Biochemist: A phenylalanine sits on a loop of our target, N(4)-acetylcytidine amidohydrolase from Pasteurella multocida, at a site that mixes greasy and charged side chains. What does a nanobody need to fit there?

The target is: MDSNKITFFTRFEQDILAGRKTITIRDKSESSFQPNQILAVYTNETDRFFANIKVLSVTPIHFEALSEAHAQQENMTLPELRQVIKEIYPQEDCFWVIAFELVD

The starting nanobody, numbered sequentially and not by an antibody scheme, is: DVQLVESGGGLVQAGGSLRLSCAASGFTFSLLYMYWGRQAPGKGREWVSGIGPKGGNPAYAKSVKGRFTISRDNAKNTLYLQMNNLKPEDTALYYCARPRSLDSGPGYWGQGTQVTVSS

Folding the sequences together gives this model.
Amino acid sequence: MDSNKITFFTRFEQDILAGRKTITIRDKSESSFQPNQILAVYTNETDRFFANIKVLSVTPIHFEALSEAHAQQENMTLPELRQVIKEIYPQEDCFWVIAFELVD
Amino acid sequence: DVQLVESGGGLVQAGGSLRLSCAASGFTFSLLYMYWGRQAPGKGREWVSGIGPKGGNPAYAKSVKGRFTISRDNAKNTLYLQMNNLKPEDTALYYCARPRSLDSGPGYWGQGTQVTVSS
Repeated sequence: MDSNKITFFTRFEQDILAGRKTITIRDKSESSFQPNQILAVYTNETDRFFANIKVLSVTPIHFEALSEAHAQQENMTLPELRQVIKEIYPQEDCFWVIAFELVD
Repeated sequence: DVQLVESGGGLVQAGGSLRLSCAASGFTFSLLYMYWGRQAPGKGREWVSGIGPKGGNPAYAKSVKGRFTISRDNAKNTLYLQMNNLKPEDTALYYCARPRSLDSGPGYWGQGTQVTVSS
């Protein structure tokens, strides 16, 4: 069950439901999802189910390859994204872009 | 090292007010979304409120909306929770937290400060 679950902050719920947010950038601990896997999506804050998503791809990305598109998916500018990643992951140079689509 | 130190809890009568503080160190506080959570005895952790890096987009659990106000002072690396019109059901250990990822969940939190609301 936990291997088929992913959470997001509540502030991203509407973006996911509207199809504006279609990727998430995670560390190695969340890098083992597989293409075509169905994930149950919960709010992180209240553990409330709100959607199912299908994983489309899980792609490693080096810090230097982060782009404006990645930043917009996180509601940030690219400079902000780079700074926040270094604060959250100070010793990591590689991340995983999980692309997904809403199902049903 | 990342440290989050909560203070300002205590015993207060119903209807009263308290202001909690969270002193942050070991990271660039002004870059991160920050949260308050709480845990009452025998219950799971509950998210209470969160606020964006520059103080924008404050959000609240429905049980506290209109009574609690989250704020931050980036010059002092401090997160605040102003709690008004306190109720006995607000009794809990209150803790602040910083995110573990860009778009999901707190990974680090302090020891907490106890808030006890008597009727």

Structural biologist: Every structure and outcome here reflects how a computational model sees the interface, and none is a laboratory measurement. Each design is compared with the parent, the best design so far.

Biochemist: What does K54R do in CDR2?

Structural biologist: Predicted binding is about the same. The edit trades one positive side chain for another, and the nanobody cannot be placed reliably with either. Lys54 stays.

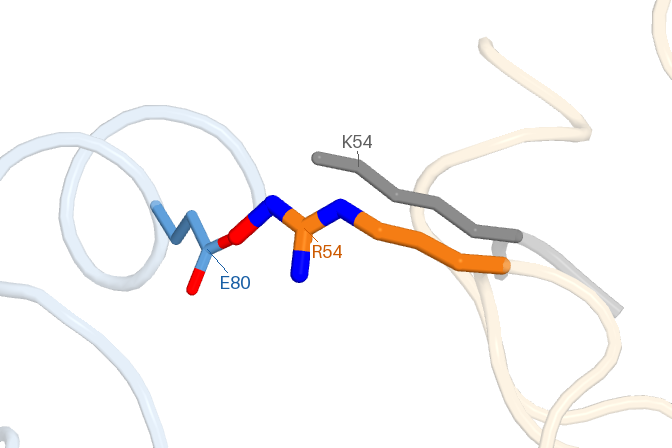
K54R is shown with target Glu80, with the old side chain gray, the new one orange and target residues blue. In every panel, a dashed line is a polar contact in that particular model; the text follows the consensus of the predictions, so the two can differ.

Biochemist: And Y33D, in CDR1?

Structural biologist: It makes no real difference to predicted binding. An acid in place of the aromatic ring leaves the pose uncertain, so the parent keeps Tyr33.

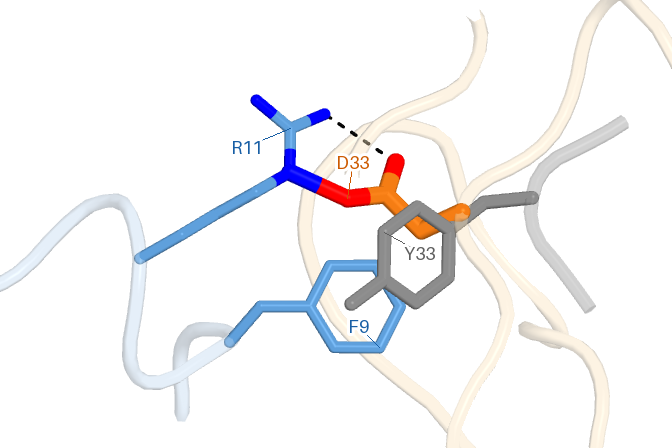
Y33D is shown with target Phe9 and Arg11.

Biochemist: What about L102H, in CDR3?

Structural biologist: This design is predicted to bind much like the parent. Histidine is more polar than leucine, but there is still no dependable interface to interpret. Leu102 remains.

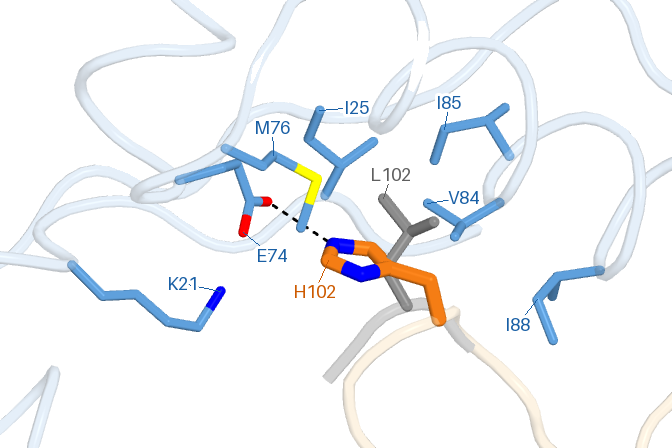
L102H is shown with target residues including Ile25, Glu74 and Ile85.

Biochemist: How does L31I fare in CDR1?

Structural biologist: It is predicted to bind far better, and it becomes the parent. The nanobody now takes a defined position, with its Ile31 against Gln83, Val84 and Glu87 on a target helix. Isoleucine matches leucine in size but branches closer to the backbone, so I infer that its shape suits this surface.

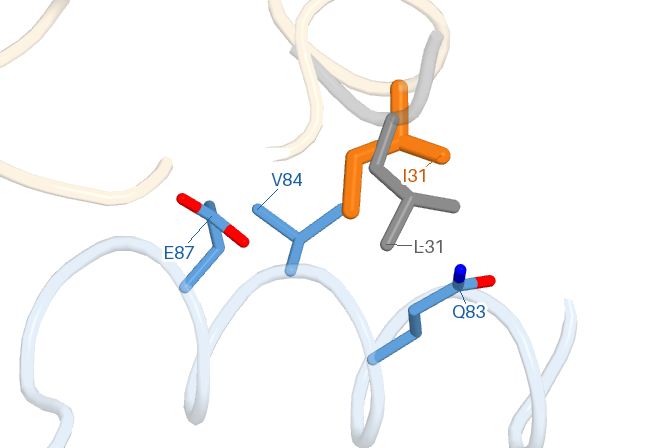
L31I is shown with target Gln83, Val84 and Glu87.

Biochemist: What happens with D103Y in CDR3?

Structural biologist: The design is predicted to bind worse. The binder's Asp103 forms salt bridges with target Lys21 and Arg26, a hydrogen bond to Thr24 and a backbone-to-backbone bond with Phe9, though it lies near the like-charged Glu74. Tyrosine touches more of the target and hydrogen-bonds to Lys21 and Glu74, but gives up those original bonds. The extra packing probably cannot replace them, and Asp103 stays.

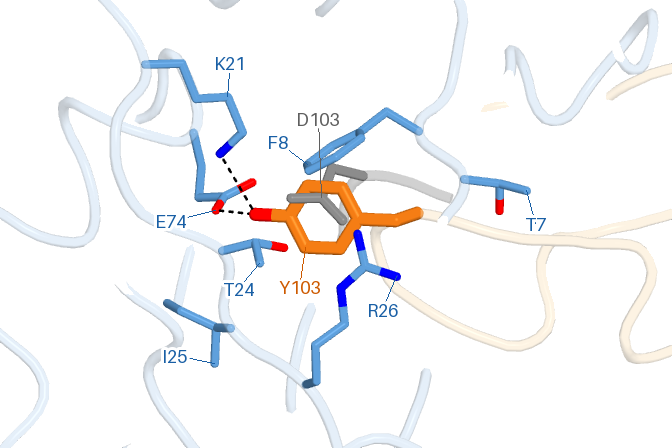
D103Y is shown with target residues including Lys21, Thr24, Arg26 and Glu74.

Biochemist: And I31S, in CDR1?

Structural biologist: Predicted binding is far worse. Isoleucine rests on the target helix, whereas with serine the nanobody has no reliable placement. A small polar group presumably offers too little packing surface. The parent retains Ile31.

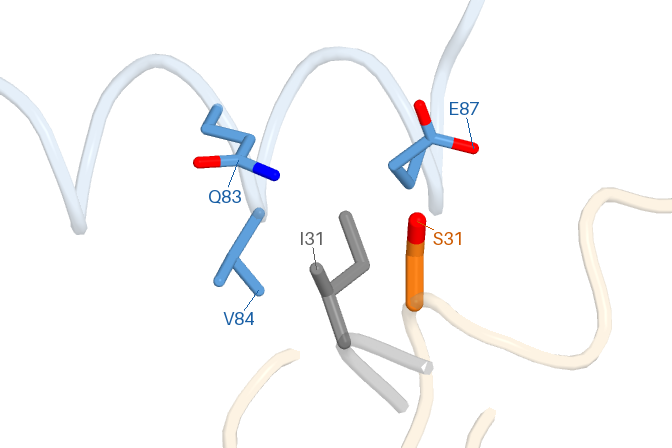
I31S is shown with target Gln83, Val84 and Glu87.

Biochemist: What does Y33W do in that same loop?

Structural biologist: It is predicted to bind better and is carried forward. Both rings lie against target Arg11, and the broader tryptophan may give that positive side chain more aromatic surface. Elsewhere, the binder's Arg100 gains a hydrogen bond to target Ser29.

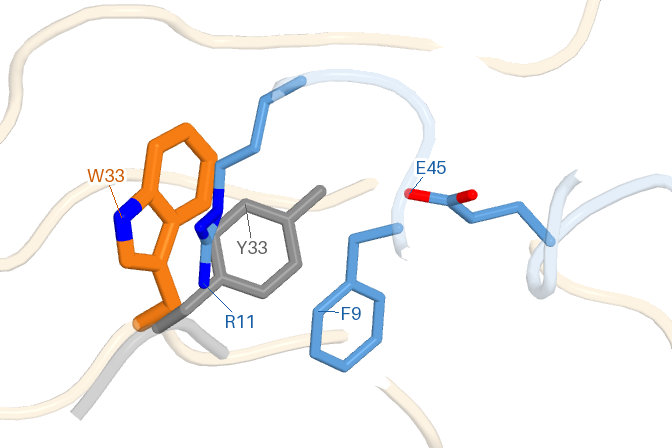
Y33W is shown with target Phe9, Arg11 and Glu45.

Biochemist: How about W33D/R100H, across CDR1 and CDR3?

Structural biologist: With this pair, the nanobody is predicted to bind far worse. Its Asp33 replaces ring packing on target Arg11 with a salt bridge. Its Arg100 has a salt bridge to target Glu30 and a hydrogen bond to Ser29, while His100 instead makes a backbone hydrogen bond to target Tyr89. The binder's Pro99 also loses touch with target Phe9. Neither edit can be blamed alone, and neither is kept.

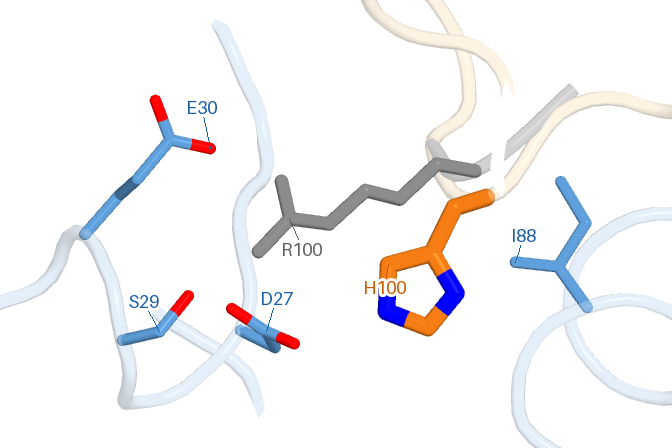
R100H is shown with target Asp27, Ser29, Glu30 and Ile88.

Biochemist: What comes of S104L in CDR3?

Structural biologist: It is predicted to bind worse. The binder's Ser104 hydrogen-bonds to target Thr7 and Asn44, while leucine only leans against Thr7 and Arg26. Several other contacts shift, but losing the hydroxyl is a plausible cost. Serine stays.

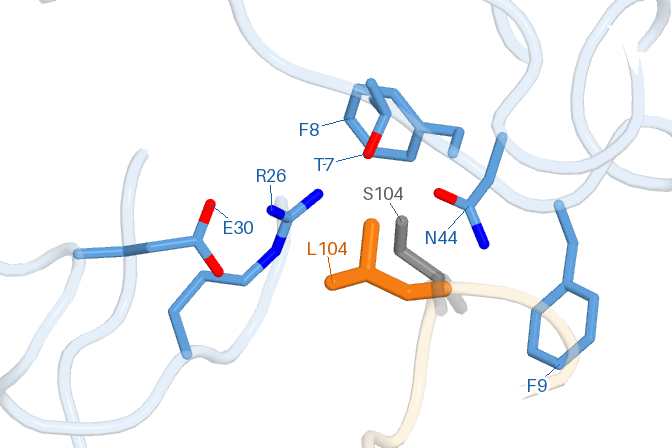
S104L is shown with target residues including Thr7, Arg26 and Asn44.

Biochemist: And S101Y, also in CDR3?

Structural biologist: Predicted binding is essentially unchanged. The binder's Ser101 only grazes the target, whereas tyrosine lies against target Arg26, Asp27, Glu30 and Tyr89 and hydrogen-bonds to Asp27 and Ser29. The contacts do not explain why this brings no gain. The parent stands.

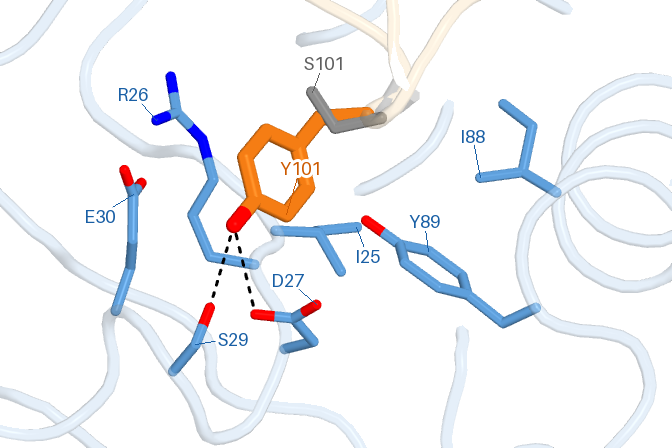
S101Y is shown with target residues including Arg26, Asp27, Ser29 and Tyr89.

Biochemist: What does D103R do?

Structural biologist: That design is predicted to bind far worse, so it is dropped. Aspartate pairs with target Lys21 and Arg26, and with arginine no trustworthy pose remains. A long positive side chain is probably both crowded and repelled there. Like tyrosine, it adds bulk and removes the negative charge.

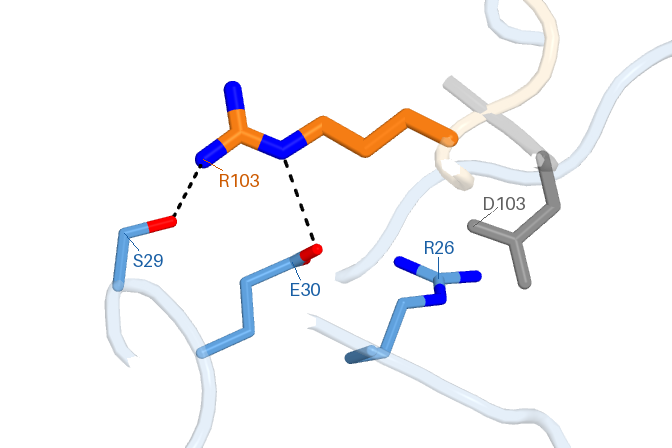
D103R is shown with target Arg26, Ser29 and Glu30, with the old binder laid onto the new pose.

Biochemist: How does P99W fare in CDR3?

Structural biologist: Far worse binding is predicted. Both side chains contact target Phe9, and tryptophan adds a hydrogen bond to Asn44. However, the binder's Tyr35 leaves Phe9, its Arg98 loses a bond to the backbone of target Glu87, and its Arg100 loses one to target Ser29. Despite some new contacts elsewhere, replacing compact, rigid proline may disturb the loop. Pro99 is retained.

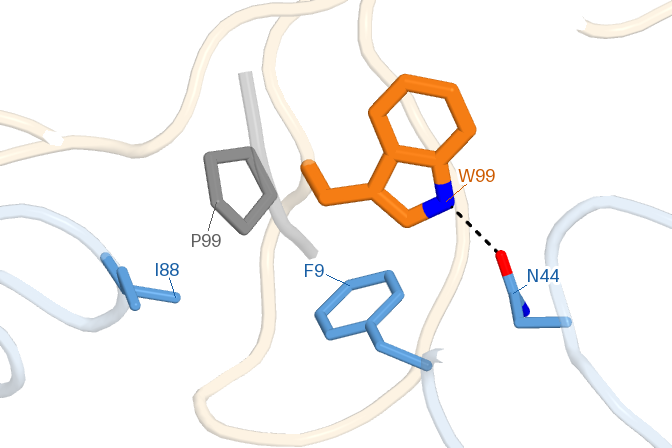
P99W is shown with target Phe9, Asn44 and Ile88.

Biochemist: What about W33Y/G105T, in CDR1 and CDR3?

Structural biologist: This design is predicted to bind better and becomes the parent. The binder's Tyr33 rests on target Arg11 as tryptophan does, and its Thr105, like glycine, only brushes target Phe9 and Asn44. The differences lie elsewhere. Target Glu87 gains a salt bridge from binder Arg98 and packing from Leu32, while losing packing from Thr28. The binder's Ser104 gains a backbone hydrogen bond to target Asn44 and loses its bond to the Thr7 backbone, and binder Arg100 loses its bond to target Ser29. The benefit may come indirectly, through loop shape.

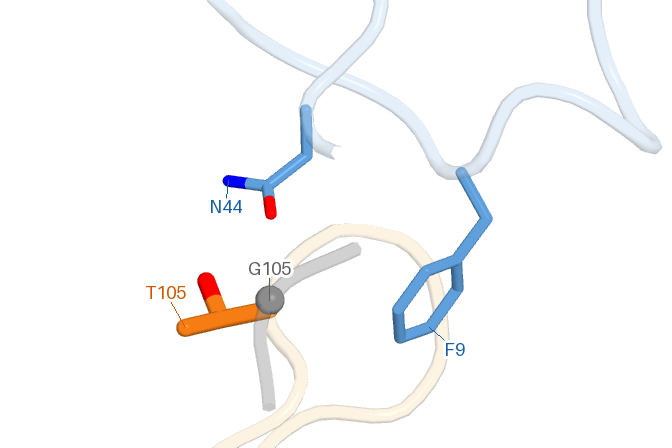
G105T is shown with target Phe9 and Asn44.

Biochemist: What does I31L do in this parent?

Structural biologist: It is predicted to bind far worse. Isoleucine's fit against target Gln83, Val84 and Glu87 gives way to an uncertain pose, as in the starting nanobody. Being hydrophobic is apparently not enough here, and Ile31 stays.

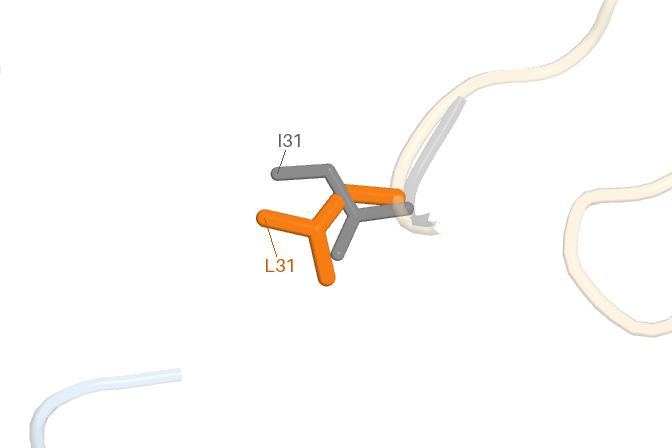
I31L is shown with the old binder laid onto the new pose and no target residue close enough to draw.

Biochemist: And Y33W, with the binder's Thr105 present?

Structural biologist: Predicted binding holds level, so Tyr33 stays. Either ring lies against target Arg11, and the binder's Tyr35 gains a hydrogen bond to that arginine without evident benefit. Since the rings perform alike here, the gain from W33Y/G105T most likely comes from threonine.

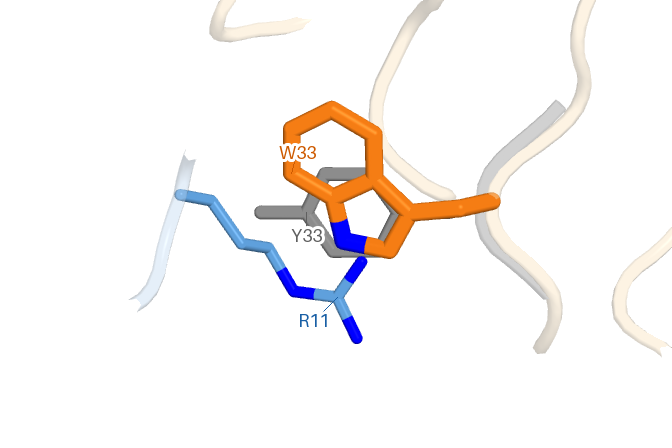
Y33W is shown with target Arg11.

Biochemist: Which design is best overall?

Structural biologist: The one carrying L31I/G105T relative to the start. It is predicted to bind far better than the starting nanobody, with a confidently modelled interface.

Its sequence is: DVQLVESGGGLVQAGGSLRLSCAASGFTFSILYMYWGRQAPGKGREWVSGIGPKGGNPAYAKSVKGRFTISRDNAKNTLYLQMNNLKPEDTALYYCARPRSLDSTPGYWGQGTQVTVSS

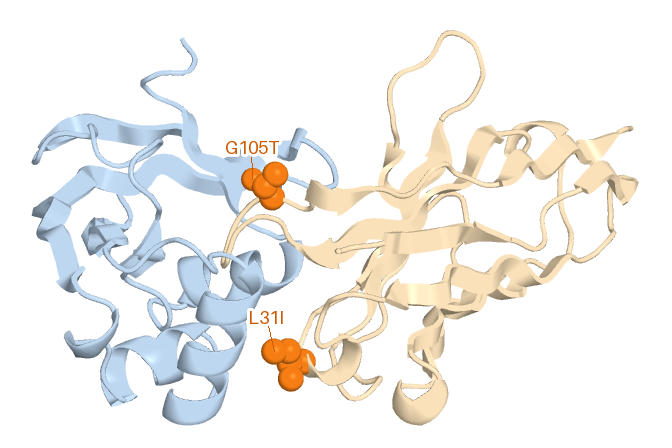
The whole final complex is shown with the target pale blue, the binder pale orange and the side chains that differ from the start as orange spheres.

Biochemist: So what does this target want from a binder?

Structural biologist: The predictions favor two anchors. One is isoleucine at binder position 31, fitted to the target helix at Gln83, Val84 and Glu87, with the binder's Phe27, Thr28, Leu32 and Arg98 also engaging Glu87. The other is a short acid, the binder's Asp103, which pairs with target Lys21 and hydrogen-bonds to Thr24 and the Phe9 backbone. Beside it, binder Leu102 meets the target's hydrophobic Ile25, Leu81 and Ile85, while binder Tyr35 and Pro106 rest against target Phe9.

Around those anchors, the predictions favor a binder with an aromatic ring at 33, proline at 99, a small hydrogen-bonding side chain at 104 and threonine at 105. They disfavor leucine or serine at 31, tyrosine or arginine at 103, tryptophan at 99, leucine at 104 and the W33D/R100H pair. Adding bulk or contacts does not by itself improve predicted binding, which appears to depend more on matching shape and charge.